# Designing a Minibinder for an SMI1/KNR4 Family Protein

A surface that mixes carboxylates with aromatic rings poses two chemical problems at once. The charged groups give up their water only at a cost, while the rings offer packing that depends on a close match of shape. Such a surface was the site here, on an SMI1/KNR4 family protein from Cystobacterineae, of which the sequence shown may be a single domain.

Target sequence: MARYTVRLDTVPTGHSLPPLLADFGKWLGTKTYGSLGYFELSATEVPREWNPEVAERLQRDAVCFLNLPDGSLLALLRFDAEAPPAVVLLGSEGEARTVSSSLEGLLHAIAGGNTDLSDIDEDGDGRQALSDWLDETGVDVPDVADAPDFKVYLAGGA

Starting binder, 73 residues: RYSEEERRAIAAAKRTAARLEERARARGEPGTVVDVVIVDDPDPLTAKFVVRPAGVPLSEARQVGHIVNPKPR

A model of the two together, with the target as the first chain:
């Protein structure tokens, strides 16, 4: 019975992961693959080839943490040094959008099967278990302003 | 043969393949077919996407490696 792959212990230089992501990874690593859809957790540098024009800015401000089967990536992006990071999609075919204004919001969306990411939203029987874990751990969606659209960040230049 | 979990993963991969085909059609590449091919060693379950023009047999197709239960390569 395959478990989720979690590789969050080696983090790209200049980045740190929120403790919640590490806690989620430890929990997720005990779960049956597919019970929450199909993805891996892996902390990696943003690939330069995804958008060469802004690669250095993006590598500075973001760290990838989730791999989708179609080659797309999710990253934590710091739009603002004083705000918590948001979750953005680096689509394998060039789609760019903000997925959630917070990691907490993403985790709740995974628990509900409503992330608007088809591979994550596949039928799975682990949704209630994640919802219970979020409640027990005290993970609440922050009452903060919506993050900007990722395309706005990208258009802000090299 | 395949467990229920593995059958679900294969079915999900086939839905992903269909979405990739639809995106190719939207890009003006309507003859693109994306197949899910199970590798000979099923433990752990491994599959790959094979991208090919319609009418080209799998033996002649361009392979785009991706696995149903994805692991870093």
């Amino acid at each position: 019975m395959a478990r989720y792959t979690v590789r969050l212990d080696t983090v790209p230089t200049g980045h740190s992961l929120p403790p919640l992501l590490a806690d989620f990874g430890k929990w997720l690593g005990t779960k049956t693959y597919g019970s929450l859809g199909y993805f891996e957790l892996s902390a990696t540098e943003v690939p330069r080839e995804w958008n060469p024009e802004v690669a250095e800015r993006l590598q500075r401000d973001a760290v990838c943490f989730l791999n989708l089967p179609d080659g797309s990536l999710l990253a934590l992006l710091r739009f603002d040094a004083e705000a918590p990071p948001a979750v953005v999609l680096l689509g394998s075919e060039g789609e760019a959008r903000t997925v959630s204004s917070s990691l907490e919001g993403l985790l709740h969306a995974i628990a509900g099967g409503n992330t608007d990411l088809s591979d994550i939203d596949e039928d799975g029987d682990g949704r209630q278990a994640l919802s219970d874990w979020l409640d027990e751990t005290g993970v609440d969606v922050p009452d903060v302003a919506d993050a900007p659209d990722f395309k706005v960040y990208l258009a802000g230049g090299a | 043969r395949y467990s229920e979990e593995e059958r679900r993963a294969i079915a999900a991969a086939k839905r992903t393949a269909a979405r990739l085909e639809e995106r190719a059609r939207a890009r003006g590449e309507p003859g693109t077919v994306v197949d899910v091919v199970i590798v000979d060693d099923p433990d752990p379950l491994t599959a790959k996407f094979v991208v090919r023009p319609a009418g080209v047999p799998l033996s002649e197709a361009r392979q785009v490696g991706h696995i149903v239960n994805p692991k870093p390569r």

All structures were computed, and every change in binding reflects a model's assessment of the variant's interface, not an experiment. Each step mutated the parent sequence, meaning the best design up to that point. The starting binder had no reliably predicted position on the target.

## The first helix and the third strand

In step 1, the binder carrying T16V was predicted to bind less well than the parent sequence. The mutation swapped a hydroxyl for a methyl group in the binder's first helix. Neither version docked convincingly, so no contact could explain the difference, and the mutation was dropped.

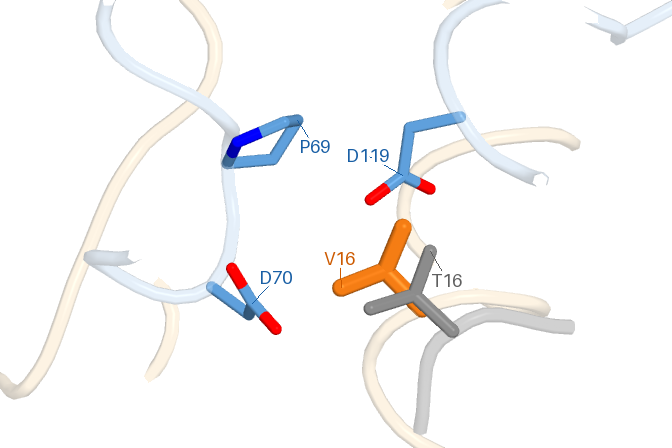
T16V near target P69, D70 and D119, with the old side chain gray, the new one orange and the target's residues blue. In every panel, a dashed line is a polar contact in that particular model; the text follows the consensus of the predictions, so the two can differ.

What H66R/N69I did, in step 2, was boost predicted binding, and a defined complex emerged. In the binder's third strand, R66 formed a salt bridge with target E40 and a backbone-to-backbone hydrogen bond with target P69. Arginine is longer than histidine and more reliably charged, which suits an exposed carboxylate. Binder I69, in the following loop, made no lasting contact with the target. The salt bridge was a plausible source of the gain, although neither mutation was tried alone. Both entered the parent sequence.

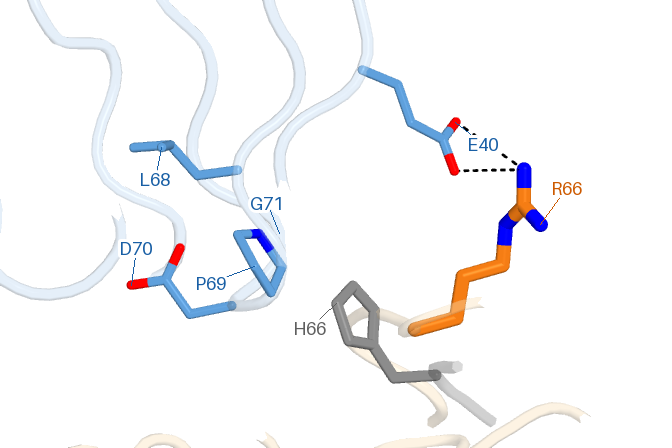
H66R beside target E40, L68, P69, D70 and G71.

The binder bearing E5R/I69V, in step 3, fell far below the parent sequence in predicted binding. E5, early in the first helix, had formed a hydrogen bond with the backbone of target A2, whereas binder I69 had no steady partner. The variant no longer docked reliably. The charge reversal was the more obvious suspect, but the shortened loop residue could have contributed, and both were discarded.

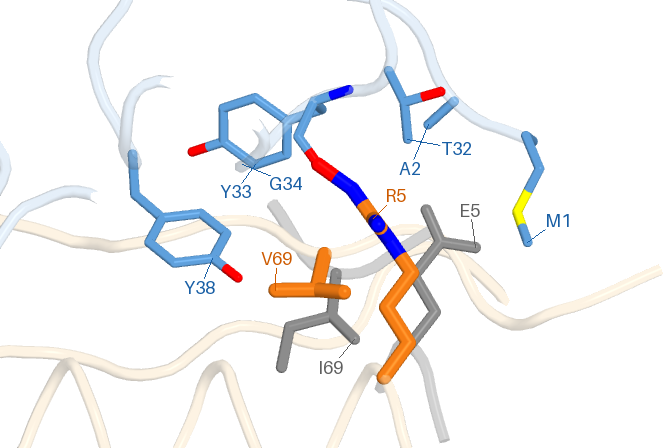
E5R/I69V with target M1, A2, T32, Y33, G34 and Y38.

## The second strand and the face of the helix

Carrying T46V, the binder of step 4 was greatly impaired in modelled binding. T46 lay in the binder's second strand and had no persistent contact with the target, yet replacing it left the complex undefined. The contacts did not explain this, though the hydroxyl may have supported the binder's own fold. Threonine stayed.

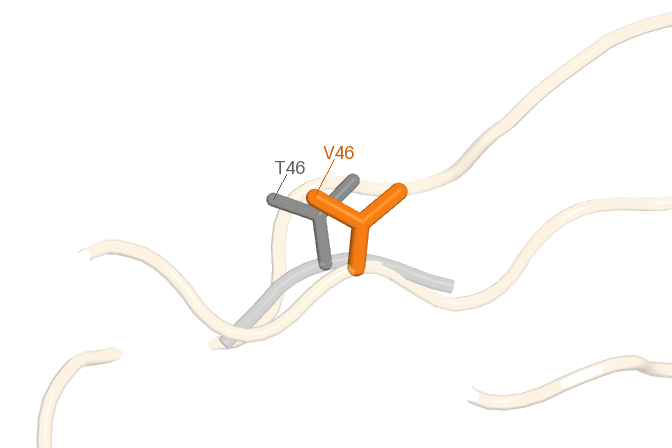
T46V, with no target residue close enough to be drawn.

In step 5, E5L/R23L sharply reduced predicted binding. Two polar attachments of the first helix were removed together: the hydrogen bond from E5 to target A2, and the salt bridges from R23 to target D70 and E93. Leucine can supply neither interaction, and the model found no dependable placement for the variant. The loss could not be divided between the two mutations, and neither was kept.

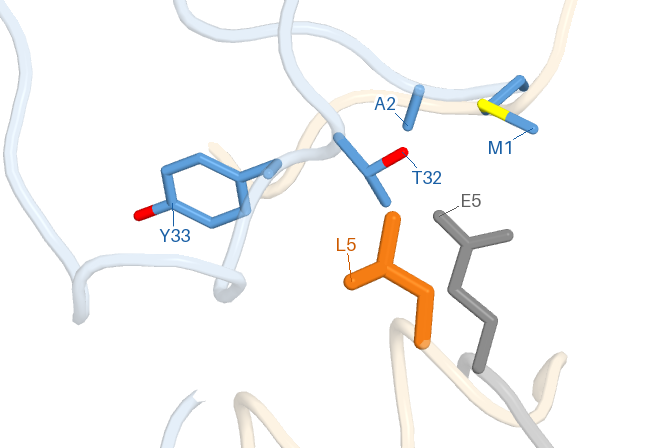
E5L near target M1, A2, T32 and Y33.

The binder bearing E5K alone, in step 6, was predicted to underperform the parent sequence by a wide margin. It too lacked a settled position. A glutamate side chain can accept a hydrogen bond from a backbone amide, probably its role at target A2, whereas lysine, like arginine and leucine, cannot. This step showed that a change at position 5 was enough to upset the modelled complex, and E5 remained.

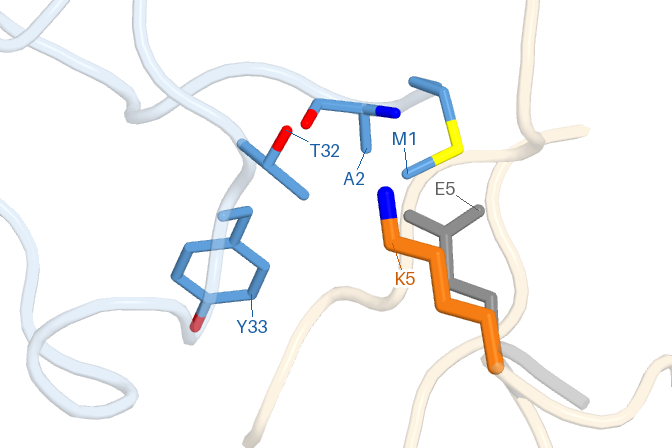
E5K, laid onto the parent's pose, near target M1, A2, T32 and Y33.

With A12M/V68Y, in step 7, the binder was severely impaired in computed binding. Helix residue A12 had packed against target Y38, while V68 in the third strand had only grazed target Y33 and E40. Both replacements added bulk, and no well-defined complex remained. Crowding near the target's tyrosines was a reasonable inference, though either mutation could have caused it. Both were set aside.

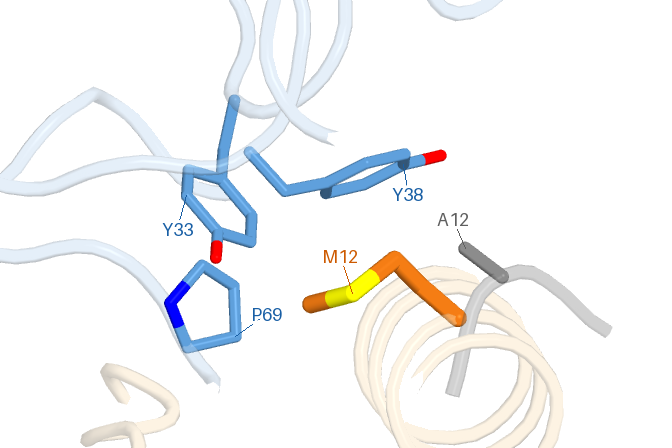
A12M with target Y33, Y38 and P69.

The effect of A9V, in step 8, was to reduce predicted binding. Binder A9, one helical turn from A12, had also rested on target Y38, and the valine variant could not be placed with confidence. Alanine lets a helix approach an aromatic ring closely, whereas branched valine needs more room and is less suited to helices. Either property might have accounted for the decline, and alanine was retained.

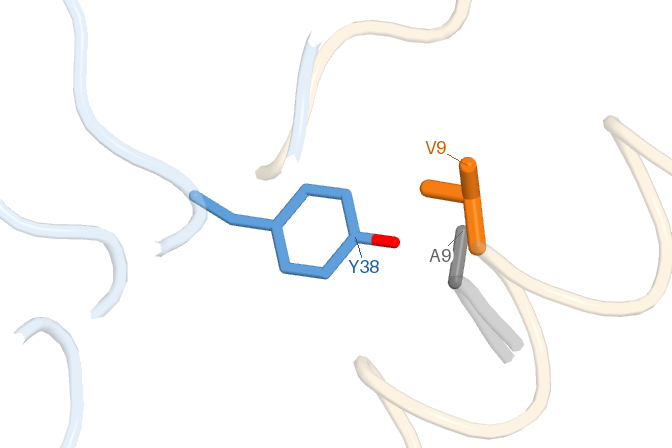
A9V beside target Y38.

## The surface around the target's P69

In step 9, the binder bearing F49I far outperformed the parent sequence in the prediction. In the second strand, F49 had packed against target P69, and I49 did the same. The new contact arose elsewhere, as binder T16 also came to rest on that proline. Isoleucine is smaller than phenylalanine and well suited to strands, so it may have let helix and sheet close more snugly around the proline ring. F49I joined H66R/N69I in the parent sequence.

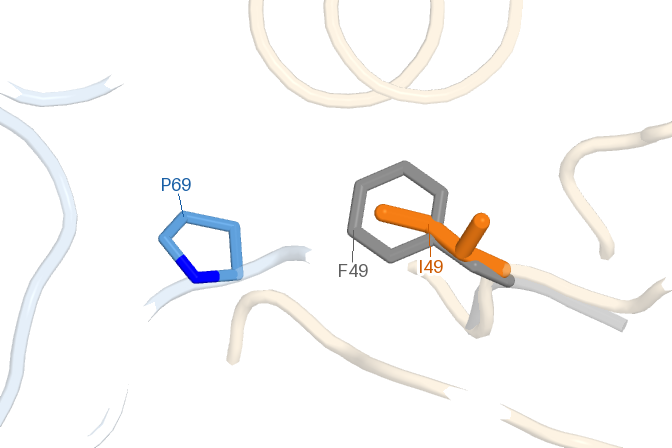
F49I beside target P69.

Carrying R8Q/I67A, the binder of step 10 was predicted to bind much more weakly. R8 in the helix had merely brushed target M1 and Y38, but I67 in the third strand had packed against target Y33, Y38 and P69 together. The variant had no reliable docking position. Alanine probably left that nonpolar cluster underfilled, although the loss of the charge at position 8 may also have mattered. The pair was rejected.

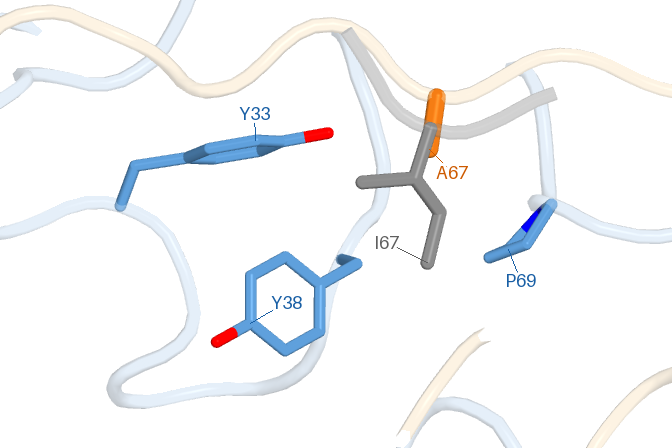
I67A, laid onto the parent's pose, with target Y33, Y38 and P69.

What R66H/I67R did, in step 11, was cut predicted binding heavily. Binder H66 kept the backbone hydrogen bond with target P69 but lacked the salt bridge to target E40. Binder R67 still packed against target Y33, Y38 and P69, and it added a salt bridge to target D119. Elsewhere, binder P70 and R73 met target R3, with R73 bringing like charges together. Binder R15 lost its packing on target E122, and binder R62 its salt bridge to target E93. The new ion pair apparently did not repay these combined costs, and the parent sequence stood.

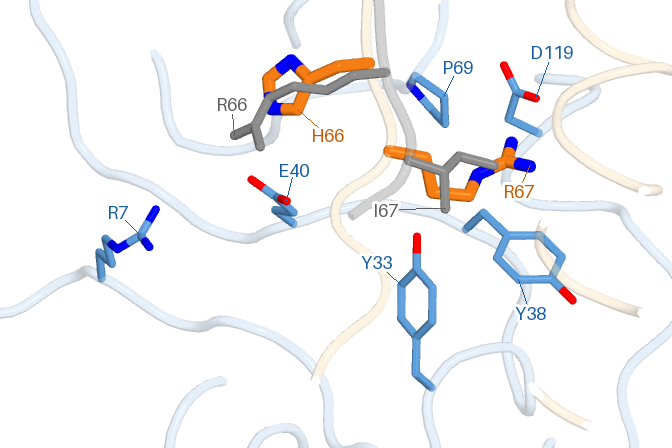
R66H/I67R among target R7, Y33, Y38, E40, P69 and D119.

The binder bearing R66K/I67E, in step 12, ranked far beneath the parent sequence in expected binding. No trustworthy complex was obtained to show whether K66 could take over the salt bridge to target E40. Lysine preserved the positive charge, but glutamate put a carboxylate where isoleucine had met two tyrosines and a proline. The cost of burying that charge was a likely, though not isolated, cause. Neither mutation was carried forward.

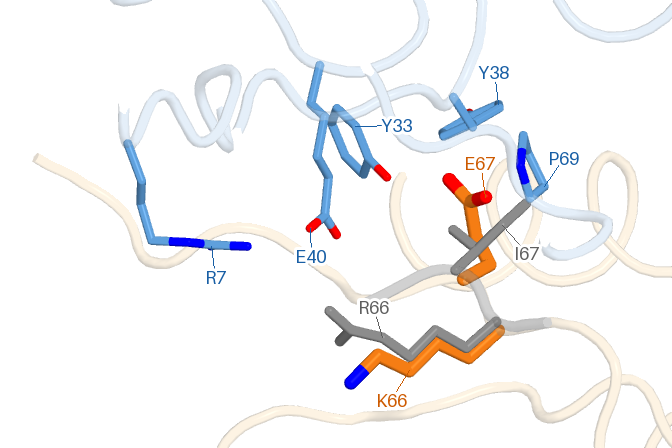
R66K/I67E, laid onto the parent's pose, with target R7, Y33, Y38, E40 and P69.

## The rim of the interface and the tyrosine patch

Carrying V64K, the binder of step 13 was essentially unchanged in predicted binding. V64, in the third strand, had made only glancing contact with target D70, G71 and E93. The longer lysine packed against target S92 and formed a hydrogen bond with its backbone. Binder R27 also gained packing on target E93, while binder R62 lost its salt bridge to that residue. The gains and the loss seemed to cancel, and the parent sequence kept valine.

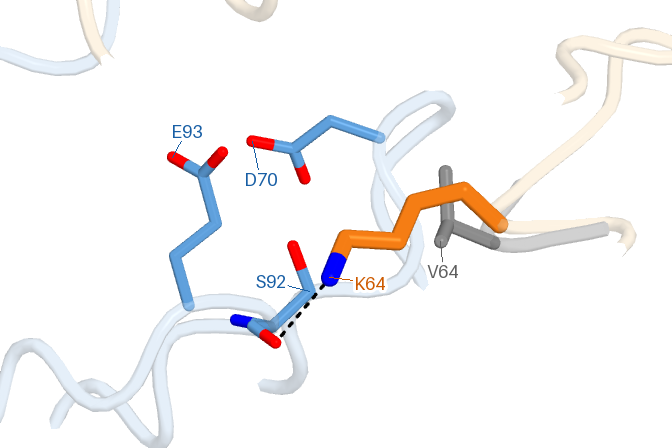
V64K near target D70, S92 and E93.

In step 14, E5K, now on the parent sequence containing I49, again reduced predicted binding greatly. This time the complex remained defined. E5 had packed against target M1 and hydrogen-bonded to the backbone of target A2, whereas K5 only skimmed target M1 and Y38. Binder R27 again gained contact with target E93 as binder R62 lost its salt bridge. That exchange had accompanied no net loss in step 13, which pointed to the weakened hold on the target's N-terminus as the main cost. Glutamate was kept.

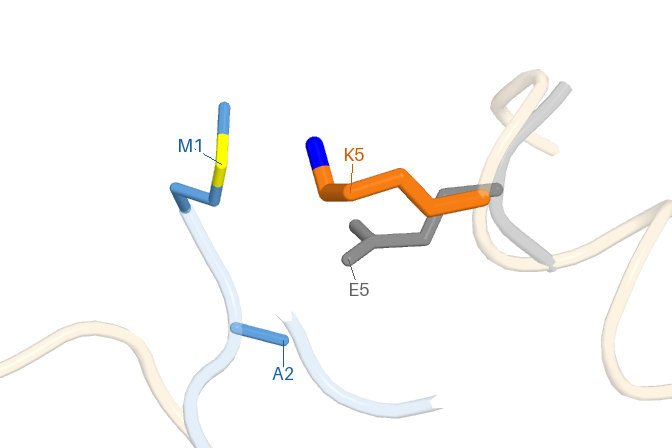
E5K beside target M1 and A2.

The binder bearing A12R/R62N, in step 15, was modelled as far weaker than the parent sequence. A12 had packed against target Y38, and R62 in the third strand had formed the salt bridge with target E93. The variant's position on the target became uncertain. Since V64K had given up the same bridge without a net penalty, a long side chain crowding target Y38 seemed the likelier cause. The mutations were not separated, however, and both were dropped.

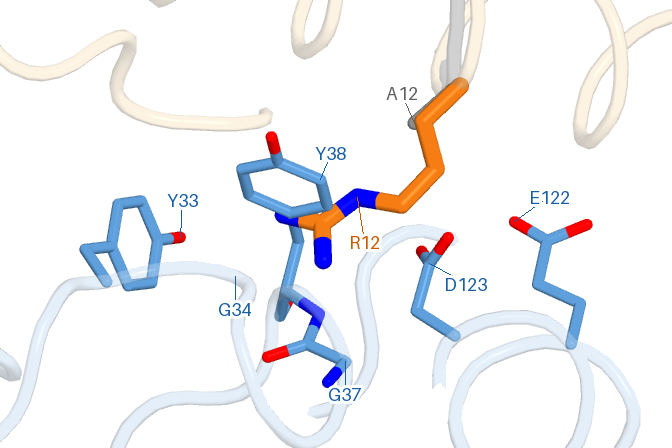
A12R, laid onto the parent's pose, with target Y33, G34, G37, Y38, E122 and D123.

With V64W, in step 16, the binder was impaired in predicted binding. In place of valine's light contacts, tryptophan packed against target E93, which also gained packing from binder L20 and a salt bridge from binder R23. Binder R62 lost its bridge to that glutamate, and binder R15 its packing on target E122. A rigid ring may have fitted this polar edge less easily than flexible lysine, shifting the helix as a result. Valine remained in place.

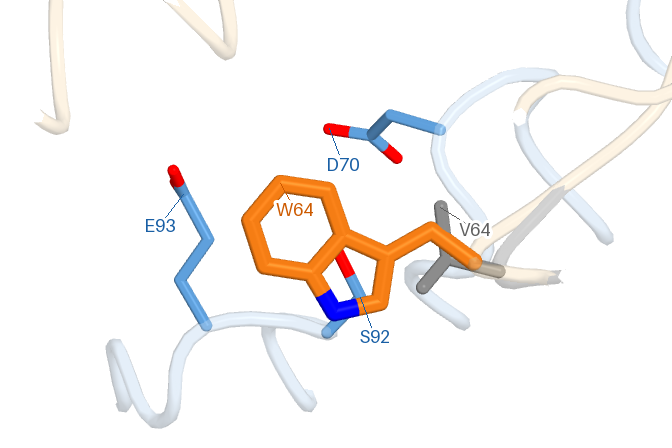
V64W near target D70, S92 and E93.

In step 17, I67V/P72W brought a large reduction in computed binding. Binder V67, one carbon smaller than isoleucine, still packed against target Y33, Y38 and P69. Tryptophan replaced a loop proline that had no steady target contact, and it only just reached target A2. Binder V68 gained a backbone hydrogen bond to target Y33, but binder I49 lost its packing on target P69. Looser packing around that proline could have explained the decline, although a changed loop was also possible. The pair was not adopted.

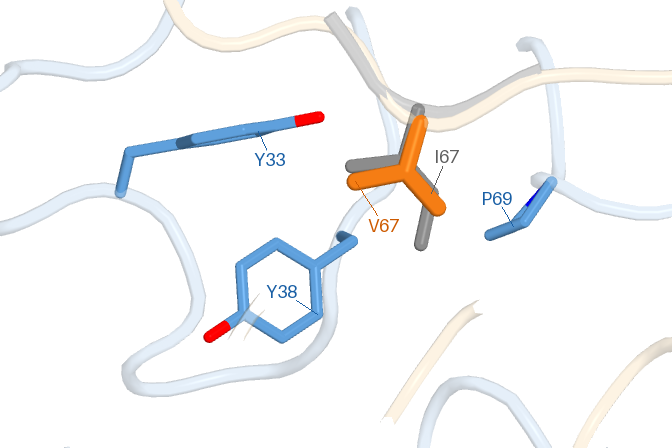
I67V with target Y33, Y38 and P69.

## What the site asks of a binder

The best design was the one from step 9, carrying F49I/H66R/N69I. It had a confidently modelled interface and was predicted to bind far better than the starting binder.

Final binder: RYSEEERRAIAAAKRTAARLEERARARGEPGTVVDVVIVDDPDPLTAKIVVRPAGVPLSEARQVGRIVIPKPR

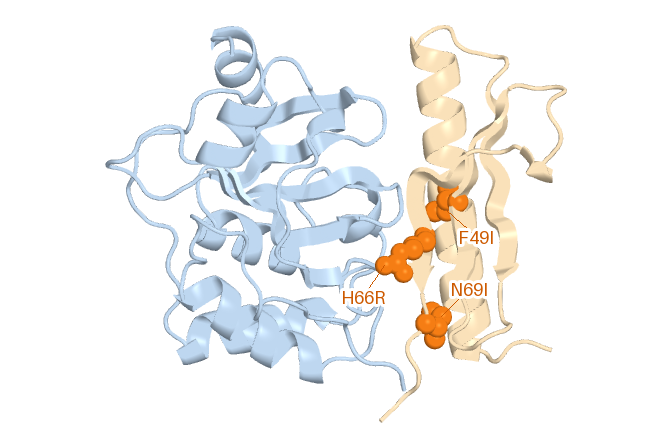
The final complex, with the target pale blue, the binder pale orange and the side chains that differ from the start as orange spheres.

The predictions favored a closely fitted nonpolar center on target Y33, Y38 and P69. Binder I49 and I67 supplied branched aliphatic side chains, and isoleucine clearly surpassed phenylalanine at position 49. Binder A9 and A12 offered small side chains to target Y38, while binder T16 and P70 packed against target P69 and Y33, respectively.

Around that center, the favored design met carboxylates with arginines. Binder R66 paired with target E40, R15 with E122, R19 with D119 and E122, R23 with D70, and R62 with E93, although that bridge appeared replaceable. Binder L20 added packing on target D70. Hydrogen bonds joined binder T16 to target D119, the backbone of binder R66 to target P69, and binder E5 to the backbone of target A2. Position 5 was the exception to the positive rim, favoring glutamate.

Among single mutations, the predictions argued against lysine at binder position 5, valine at 9 or 46, and tryptophan at 64, where lysine was tolerated. Valine at 16 was also disfavored, though only in the starting binder. Larger residues at 12 and smaller or charged residues at 67 fared poorly too, but always alongside a second mutation, so those cautions were less certain.